Interviewer: The surface to cover is a largely helical stretch of a bacterial ribbon-helix-helix CopG domain-containing protein, and the binder is a 73-residue minibinder.

The target sequence: MKRNYCLQTYVTAQVDDWIKAKARERGVSSSIVVGDCIHDAWMRDMEADLRTPATDPVRQNIFITVALDALLTYHPEADLRDLVVDAYHRRLVRLGLVAPRSAGDDHGE

The starting binder: MTREELKKELQQMNEEQKQAFYFNAAHNILAKVPGASKEDKPRIVDKALDLAQAFSLMLSYGKIDQFLDVIFS

Predicted structure:
């Protein structure tokens, strides 16, 4: 939340006009608008590491599902499927709470 | 094979070749589970899941270095 660091850069005239228009719309300084843009870009990068990508996710999901089923089916460890399910649930606890689910009954028992 | 050599090879692979590489890498990681301690089995399985996630990001966003980080971890 602290914004204690100053960065300086040059932008095109078109970008400058856009920033100033945004600042007027919001009633804030141009510096605040720039800071918000940089923060939002940084958040998008962090969020991209956590979510399913936009390009052909169905195809990727099908492949990974088939590959995992084959790996689990022919593996000599009898408990491997349980270990995977446990790992998946632990991962959901660590990461899924960063992007809250909108399904109302998930929270209820 | 070094990380740099593998990166070059992955950049030249098509989707099917990347899928075959992923499958083999996942297989090799999971092959370590039967001989591992009770504490190590979850860690090995976590690495296999990390690899699946990194593979998806590599195909969708070109994030090869994150995939290599898991391979060489």
């Amino acid at each position: 939340m602290k914004r204690n660091y100053c960065l300086q850069t040059y932008v095109t005239a078109q970008v400058d006009d856009w920033i100033k228009a945004k600042a007027r719309e919001r009633g804030v300084s141009s510096s605040i608008v720039v800071g918000d843009c940089i923060h939002d870009a940084w958040m998008r990068d962090m969020e991209a590491d956590l979510r399913t990508p936009a390009t052909d996710p169905v195809r990727q999901n099908i492949f990974i599902t088939v590959a995992l089923d084959a790996l689990l089916t022919y593996h000599p460890e009898a408990d491997l499927r349980d270990l995977v399910v446990d790992a998946y649930h632990r991962r959901l606890v660590r990461l899924g709470l960063v992007a809250p689910r909108s399904a109302g009954d998930d929270h209820g028992e | 094979m070094t990380r740099e050599e593998l990166k070059k090879e992955l950049q030249q692979m098509n989707e099917e070749q990347k899928q075959a590489f992923y499958f083999n890498a996942a297989h090799n990681i999971l092959a370590k589970v039967p001989g591992a301690s009770k504490e190590d089995k979850p860690r090995i399985v976590d690495k296999a899941l990390d690899l699946a996630q990194a593979f998806s990001l590599m195909l969708s966003y070109g994030k090869i270095d994150q995939f290599l980080d898991v391979i060489f971890s």

What does that surface offer?

Designer: It has a hydrophobic middle, including F63, A67, L71, L83 and V84, bordered by polar residues such as R59, Q60, E77, R90 and R91. The binder's second and third helices lie across it. Every structure and binding outcome we discuss is computed, not measured. Each trial edits the best design so far, called the parent.

Interviewer: The first edit is L49P, where the binder's leucine rests against target A87 and R91. What happens?

Designer: It is expected to reduce affinity, and no reliable bound structure emerges. Proline probably disrupts the third helix as well as removing leucine's packing.

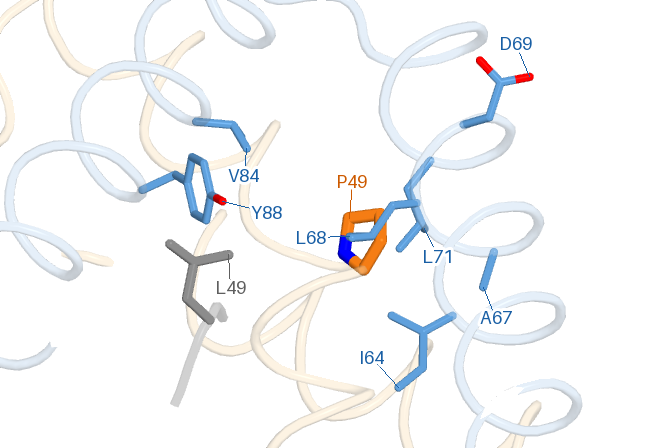
Binder L49P near target L68, V84 and Y88, with the old side chain gray, the new one orange and target residues blue. These views use one predicted model apiece and draw its polar contacts as dashes; the text follows the consensus of the predictions, so the two can differ.

Interviewer: What about A26G with D50T? Binder A26 grazes target L71, while D50 forms a salt bridge with target R91.

Designer: The pair is a predicted loss, with the binder's placement uncertain. Glycine may loosen the helix and threonine lacks the bridging charge, but their effects can't be separated.

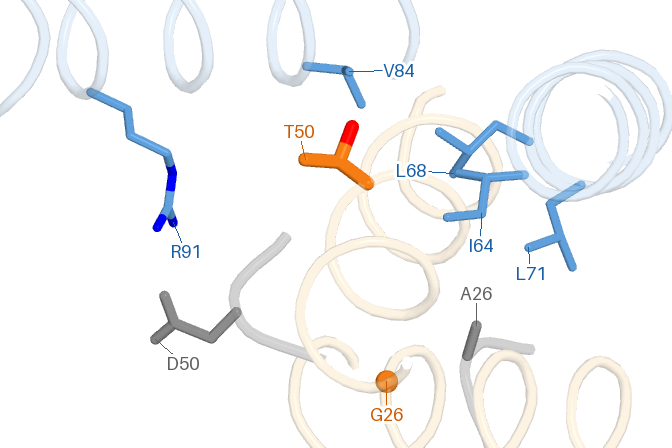
Binder A26G and D50T with target L71 and R91.

Interviewer: E15D shortens the binder glutamate that pairs with target R59. Does length matter?

Designer: Predicted affinity is about unchanged, so the parent stays. Aspartate loses the salt bridge and only brushes target A54 and T55, suggesting that this bridge contributes little.

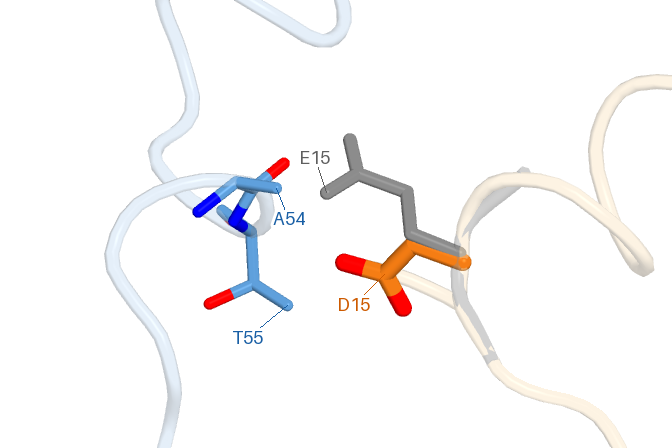
Binder E15D beside target A54 and T55.

Interviewer: And Y22E, replacing a binder ring that lies against target F63?

Designer: That is predicted to destabilize the complex. The new contacts are unclear, but a charged carboxylate is probably a poor partner for phenylalanine's nonpolar ring.

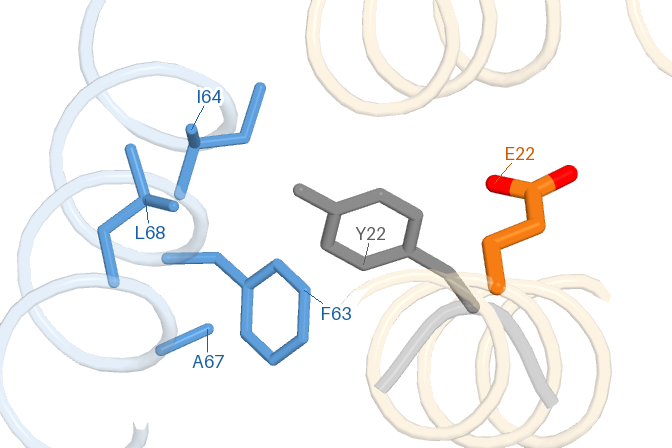
Binder Y22E with target F63, I64 and A67.

Interviewer: Binder D46 forms salt bridges with target R90 and R91, plus a backbone hydrogen bond with R91. How does D46M fare?

Designer: It gives a predicted loss and no dependable pose. Methionine is neutral, so the likely cost is the missing attraction to both arginines.

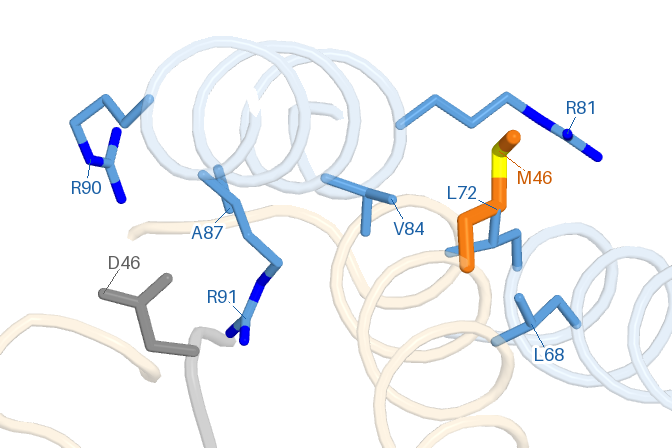
Binder D46M with target A87, R90 and R91.

Interviewer: L49E puts an acid where the binder's leucine meets target A87 and R91. What follows?

Designer: Affinity is expected to fall, and the binding geometry is unresolved. Despite the nearby arginine, glutamate joins proline as a poor substitute, suggesting that this position depends on nonpolar packing.

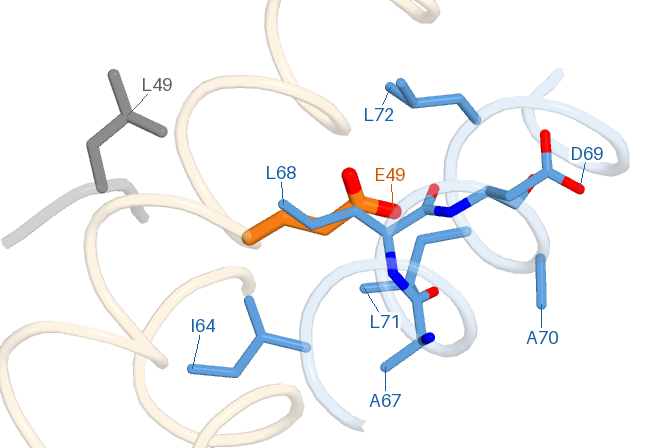
Binder L49E with target I64, L68 and L71.

Interviewer: Take V33L with S60F. Binder V33 contacts target E77 and L80, and binder S60 hydrogen-bonds to target Q60.

Designer: Together they are predicted to destabilize the complex. Either larger side chain might crowd its neighbors, but without a trustworthy structure or separate edits, neither can be singled out.

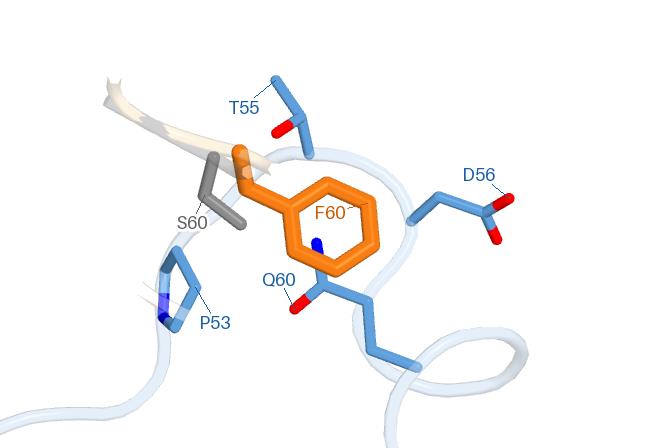
Binder S60F near target T55, D56 and Q60.

Interviewer: What does S60M do alone, replacing that same partner of target Q60?

Designer: It makes no appreciable predicted difference and isn't kept. Methionine lies against target P57 and Q60, so new packing may offset the lost hydrogen bond.

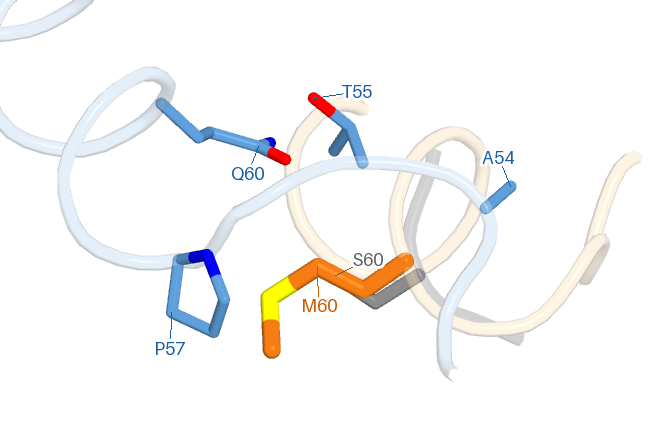
Binder S60M with target P57 and Q60.

Interviewer: Now L30V with L57F. Binder L30 touches target L71 and has a backbone hydrogen bond with H75, whereas binder L57 has no consistent target contact.

Designer: The combination is expected to reduce affinity, leaving no convincing bound arrangement. Valine is shorter and less suited to helices than leucine, though the added phenylalanine could also be responsible.

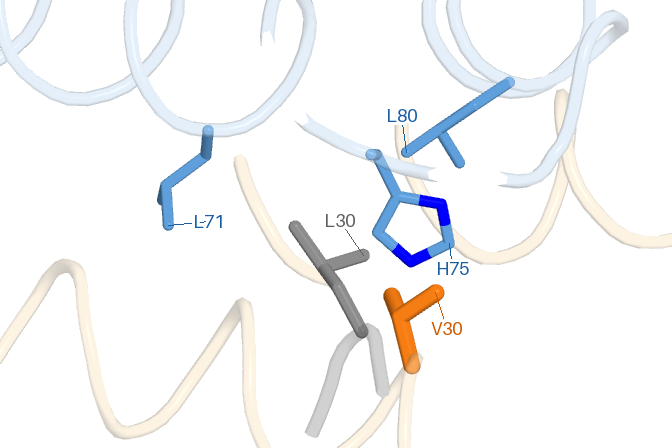
Binder L30V with target L71, H75 and L80.

Interviewer: S60T adds a methyl group to the binder serine that bonds with target Q60. Any effect?

Designer: The complex is predicted to be about as stable, and the parent stands. Threonine only skims target T55 and Q60, and binder S56 also loses its hydrogen bond to Q60. Those serine bonds appear to be worth little.

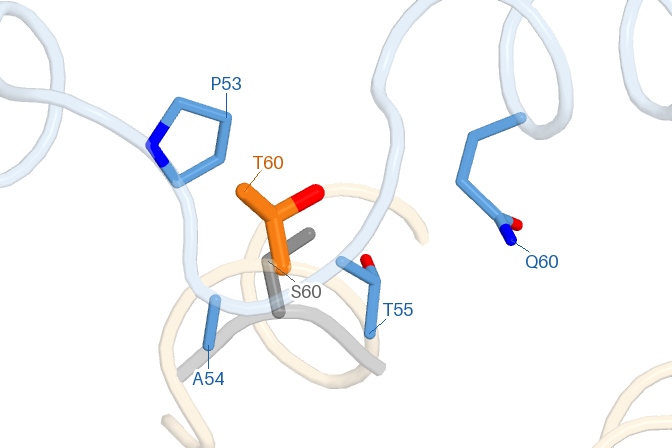
Binder S60T near target T55 and Q60.

Interviewer: Binder K63 sits in a loop and makes no lasting contact with the target. What about K63Q?

Designer: There is neither a predicted gain nor a loss, so lysine stays. Glutamine finds no steady partner either, and the positive charge seems dispensable.

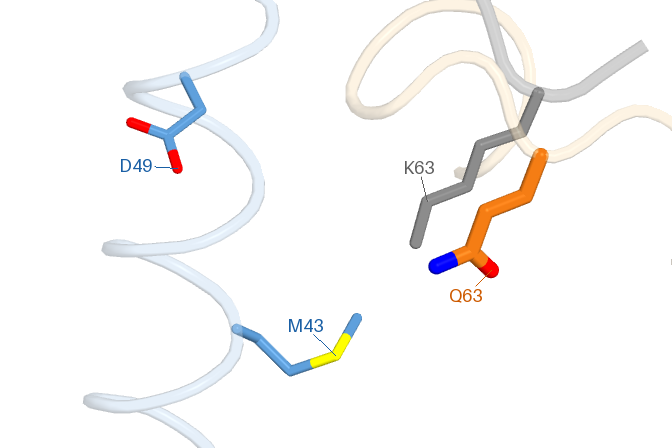
Binder K63Q with target M43 and D49.

Interviewer: Q19I changes a glutamine on the binder's second helix that leans on target F63. How does it compare?

Designer: It is a predicted loss, and isoleucine's contacts can't be assigned reliably. Its branched shape may fit beside the ring less well than the longer, flexible glutamine.

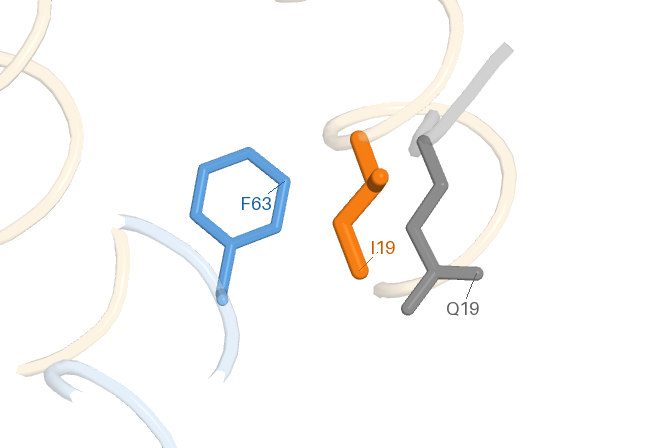
Binder Q19I beside target F63.

Interviewer: And E15Y with Q19W, changing the binder's partners for target R59 and F63?

Designer: They are expected to reduce affinity, with no clear docking position. Tryptophan might be another shape mismatch at position 19, but tyrosine's share is unknown.

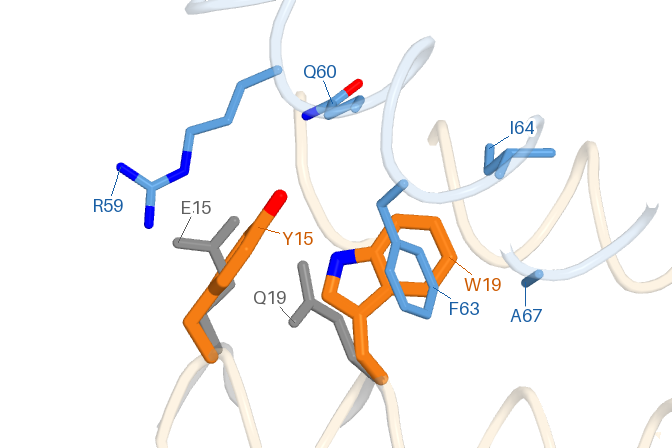
Binder E15Y and Q19W with target R59, Q60 and F63.

Interviewer: D50T with K63M alters the binder's bridge to target R91 and its free loop lysine. What is the result?

Designer: This pair is predicted to destabilize the complex, and its pose is uncertain. Both trials containing D50T fare worse, which points toward the salt bridge, although neither isolates it.

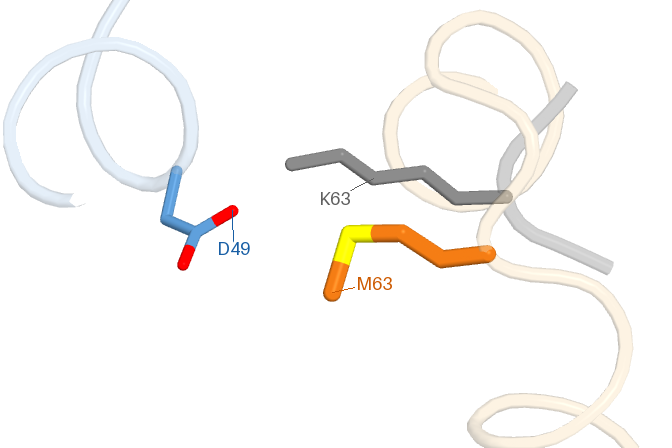
Binder K63M with target D49.

Interviewer: Then K63L alone, at that loop position with no regular target partner?

Designer: It is a predicted loss, without a reliable structure. The contacts don't explain why glutamine is tolerated and leucine isn't. It also cautions against blaming the previous trial entirely on D50T.

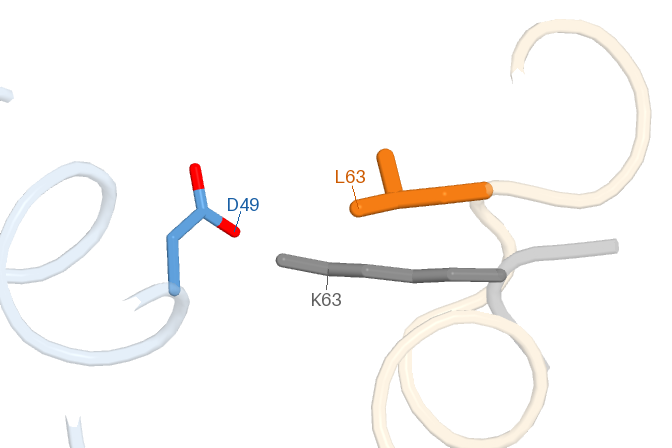
Binder K63L with target D49.

Interviewer: S56F replaces a serine on the binder's third helix that hydrogen-bonds to target Q60. How does that go?

Designer: It is expected to enhance affinity, and this variant becomes the parent. Phenylalanine settles against target P57, Q60, N61 and I64, probably burying surface that serine cannot reach. Binder E15 gains a hydrogen bond to target Q60, while binder S60 trades its own for packing against target P57.

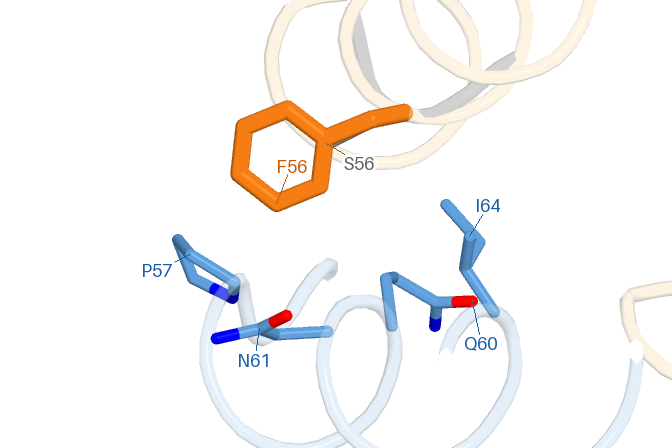
Binder S56F with target P57, Q60, N61 and I64.

Interviewer: On that parent, what does L59M do? The binder's leucine rests on target Q60.

Designer: It is predicted to stabilize the complex and is carried forward with S56F. Methionine still touches target Q60, and binder Y61 now meets target P57. The unbranched side chain may let this end of the helix fit more comfortably.

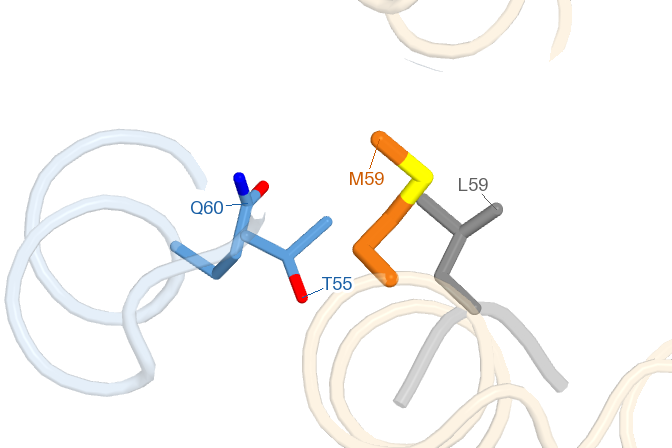
Binder L59M with target T55 and Q60.

Interviewer: D50Q puts an amide in place of the binder acid paired with target R91. What happens?

Designer: The predicted loss is large, and D50 stays. No credible pose remains. Since this edit comes alone, it is the clearest sign that the position needs a negative charge, consistent with both D50T trials.

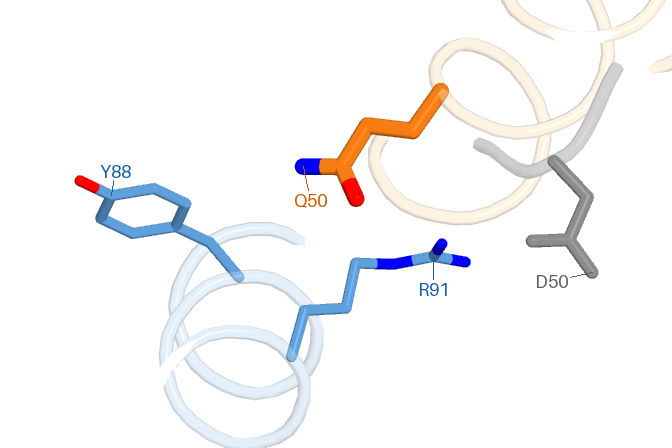
Binder D50Q with target Y88 and R91.

Interviewer: How about A48L with S60V? Binder A48 has no persistent target contact, and S60 now sits against target P57.

Designer: That is a predicted gain, and both edits are kept. Leucine reaches target L68, while valine contacts target P57 and Q60. Binder Q19 gains a hydrogen bond to target Q60, and binder L30 and V33 pick up target L80 and H75, respectively. Binder F56 lets go of target N61, and binder Y61 of target P57. Added hydrophobic packing is a plausible reason, but neither edit can take the credit alone.

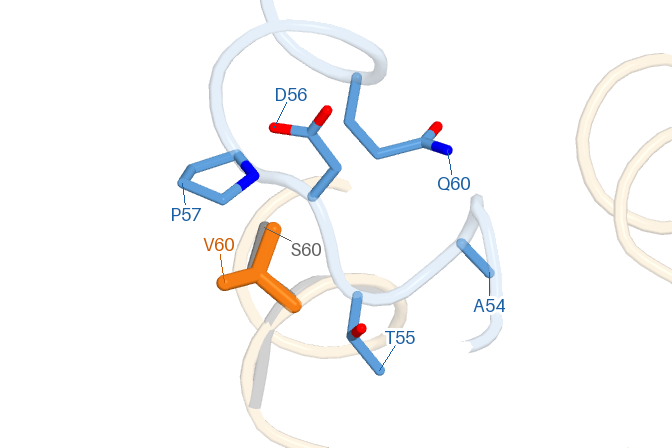
Binder S60V with target T55, P57 and Q60.

Interviewer: Which design comes out best overall?

Designer: The one carrying A48L, S56F, L59M and S60V, a large predicted gain over the start, with a confidently modelled interface.

Its sequence: MTREELKKELQQMNEEQKQAFYFNAAHNILAKVPGASKEDKPRIVDKLLDLAQAFFLMMVYGKIDQFLDVIFS

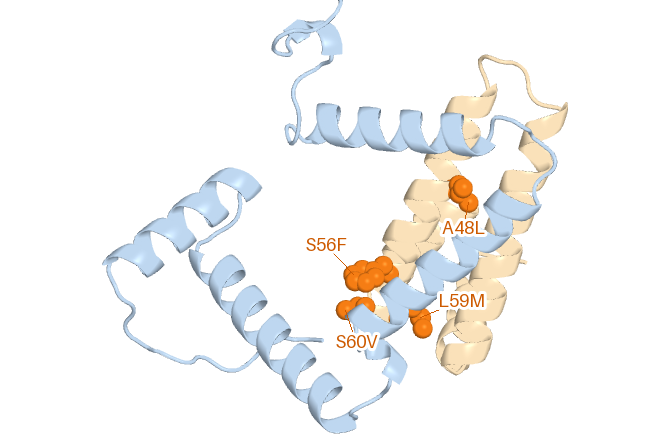
The whole final complex, with the target pale blue, the binder pale orange and side chains that differ from the start as orange spheres.

Interviewer: So what does this target want from a binder?

Designer: The predictions favor broad nonpolar packing with acids facing target R90 and R91. Binder D46 and D50 supply those charges, whereas the bridge from binder E15 to target R59 seems less important. In the middle, they favor binder Y22 and Q19 against target F63, and leucine at binder position 49 against target A87 and R91. Binder F23, H27 and L30 cover target L71, though no trial isolates their contributions.

Around target P57, Q60 and I64, the predictions prefer an aromatic ring at binder position 56 and methionine at 59. Valine at 60 is favored together with leucine at 48, which reaches target L68. They argue against neutralizing binder positions 46 or 50, placing an acid at 22 or 49, or putting proline at 49. Extra hydrophobicity also needs the right site, since isoleucine at binder position 19 and leucine at 63 are each expected to reduce affinity.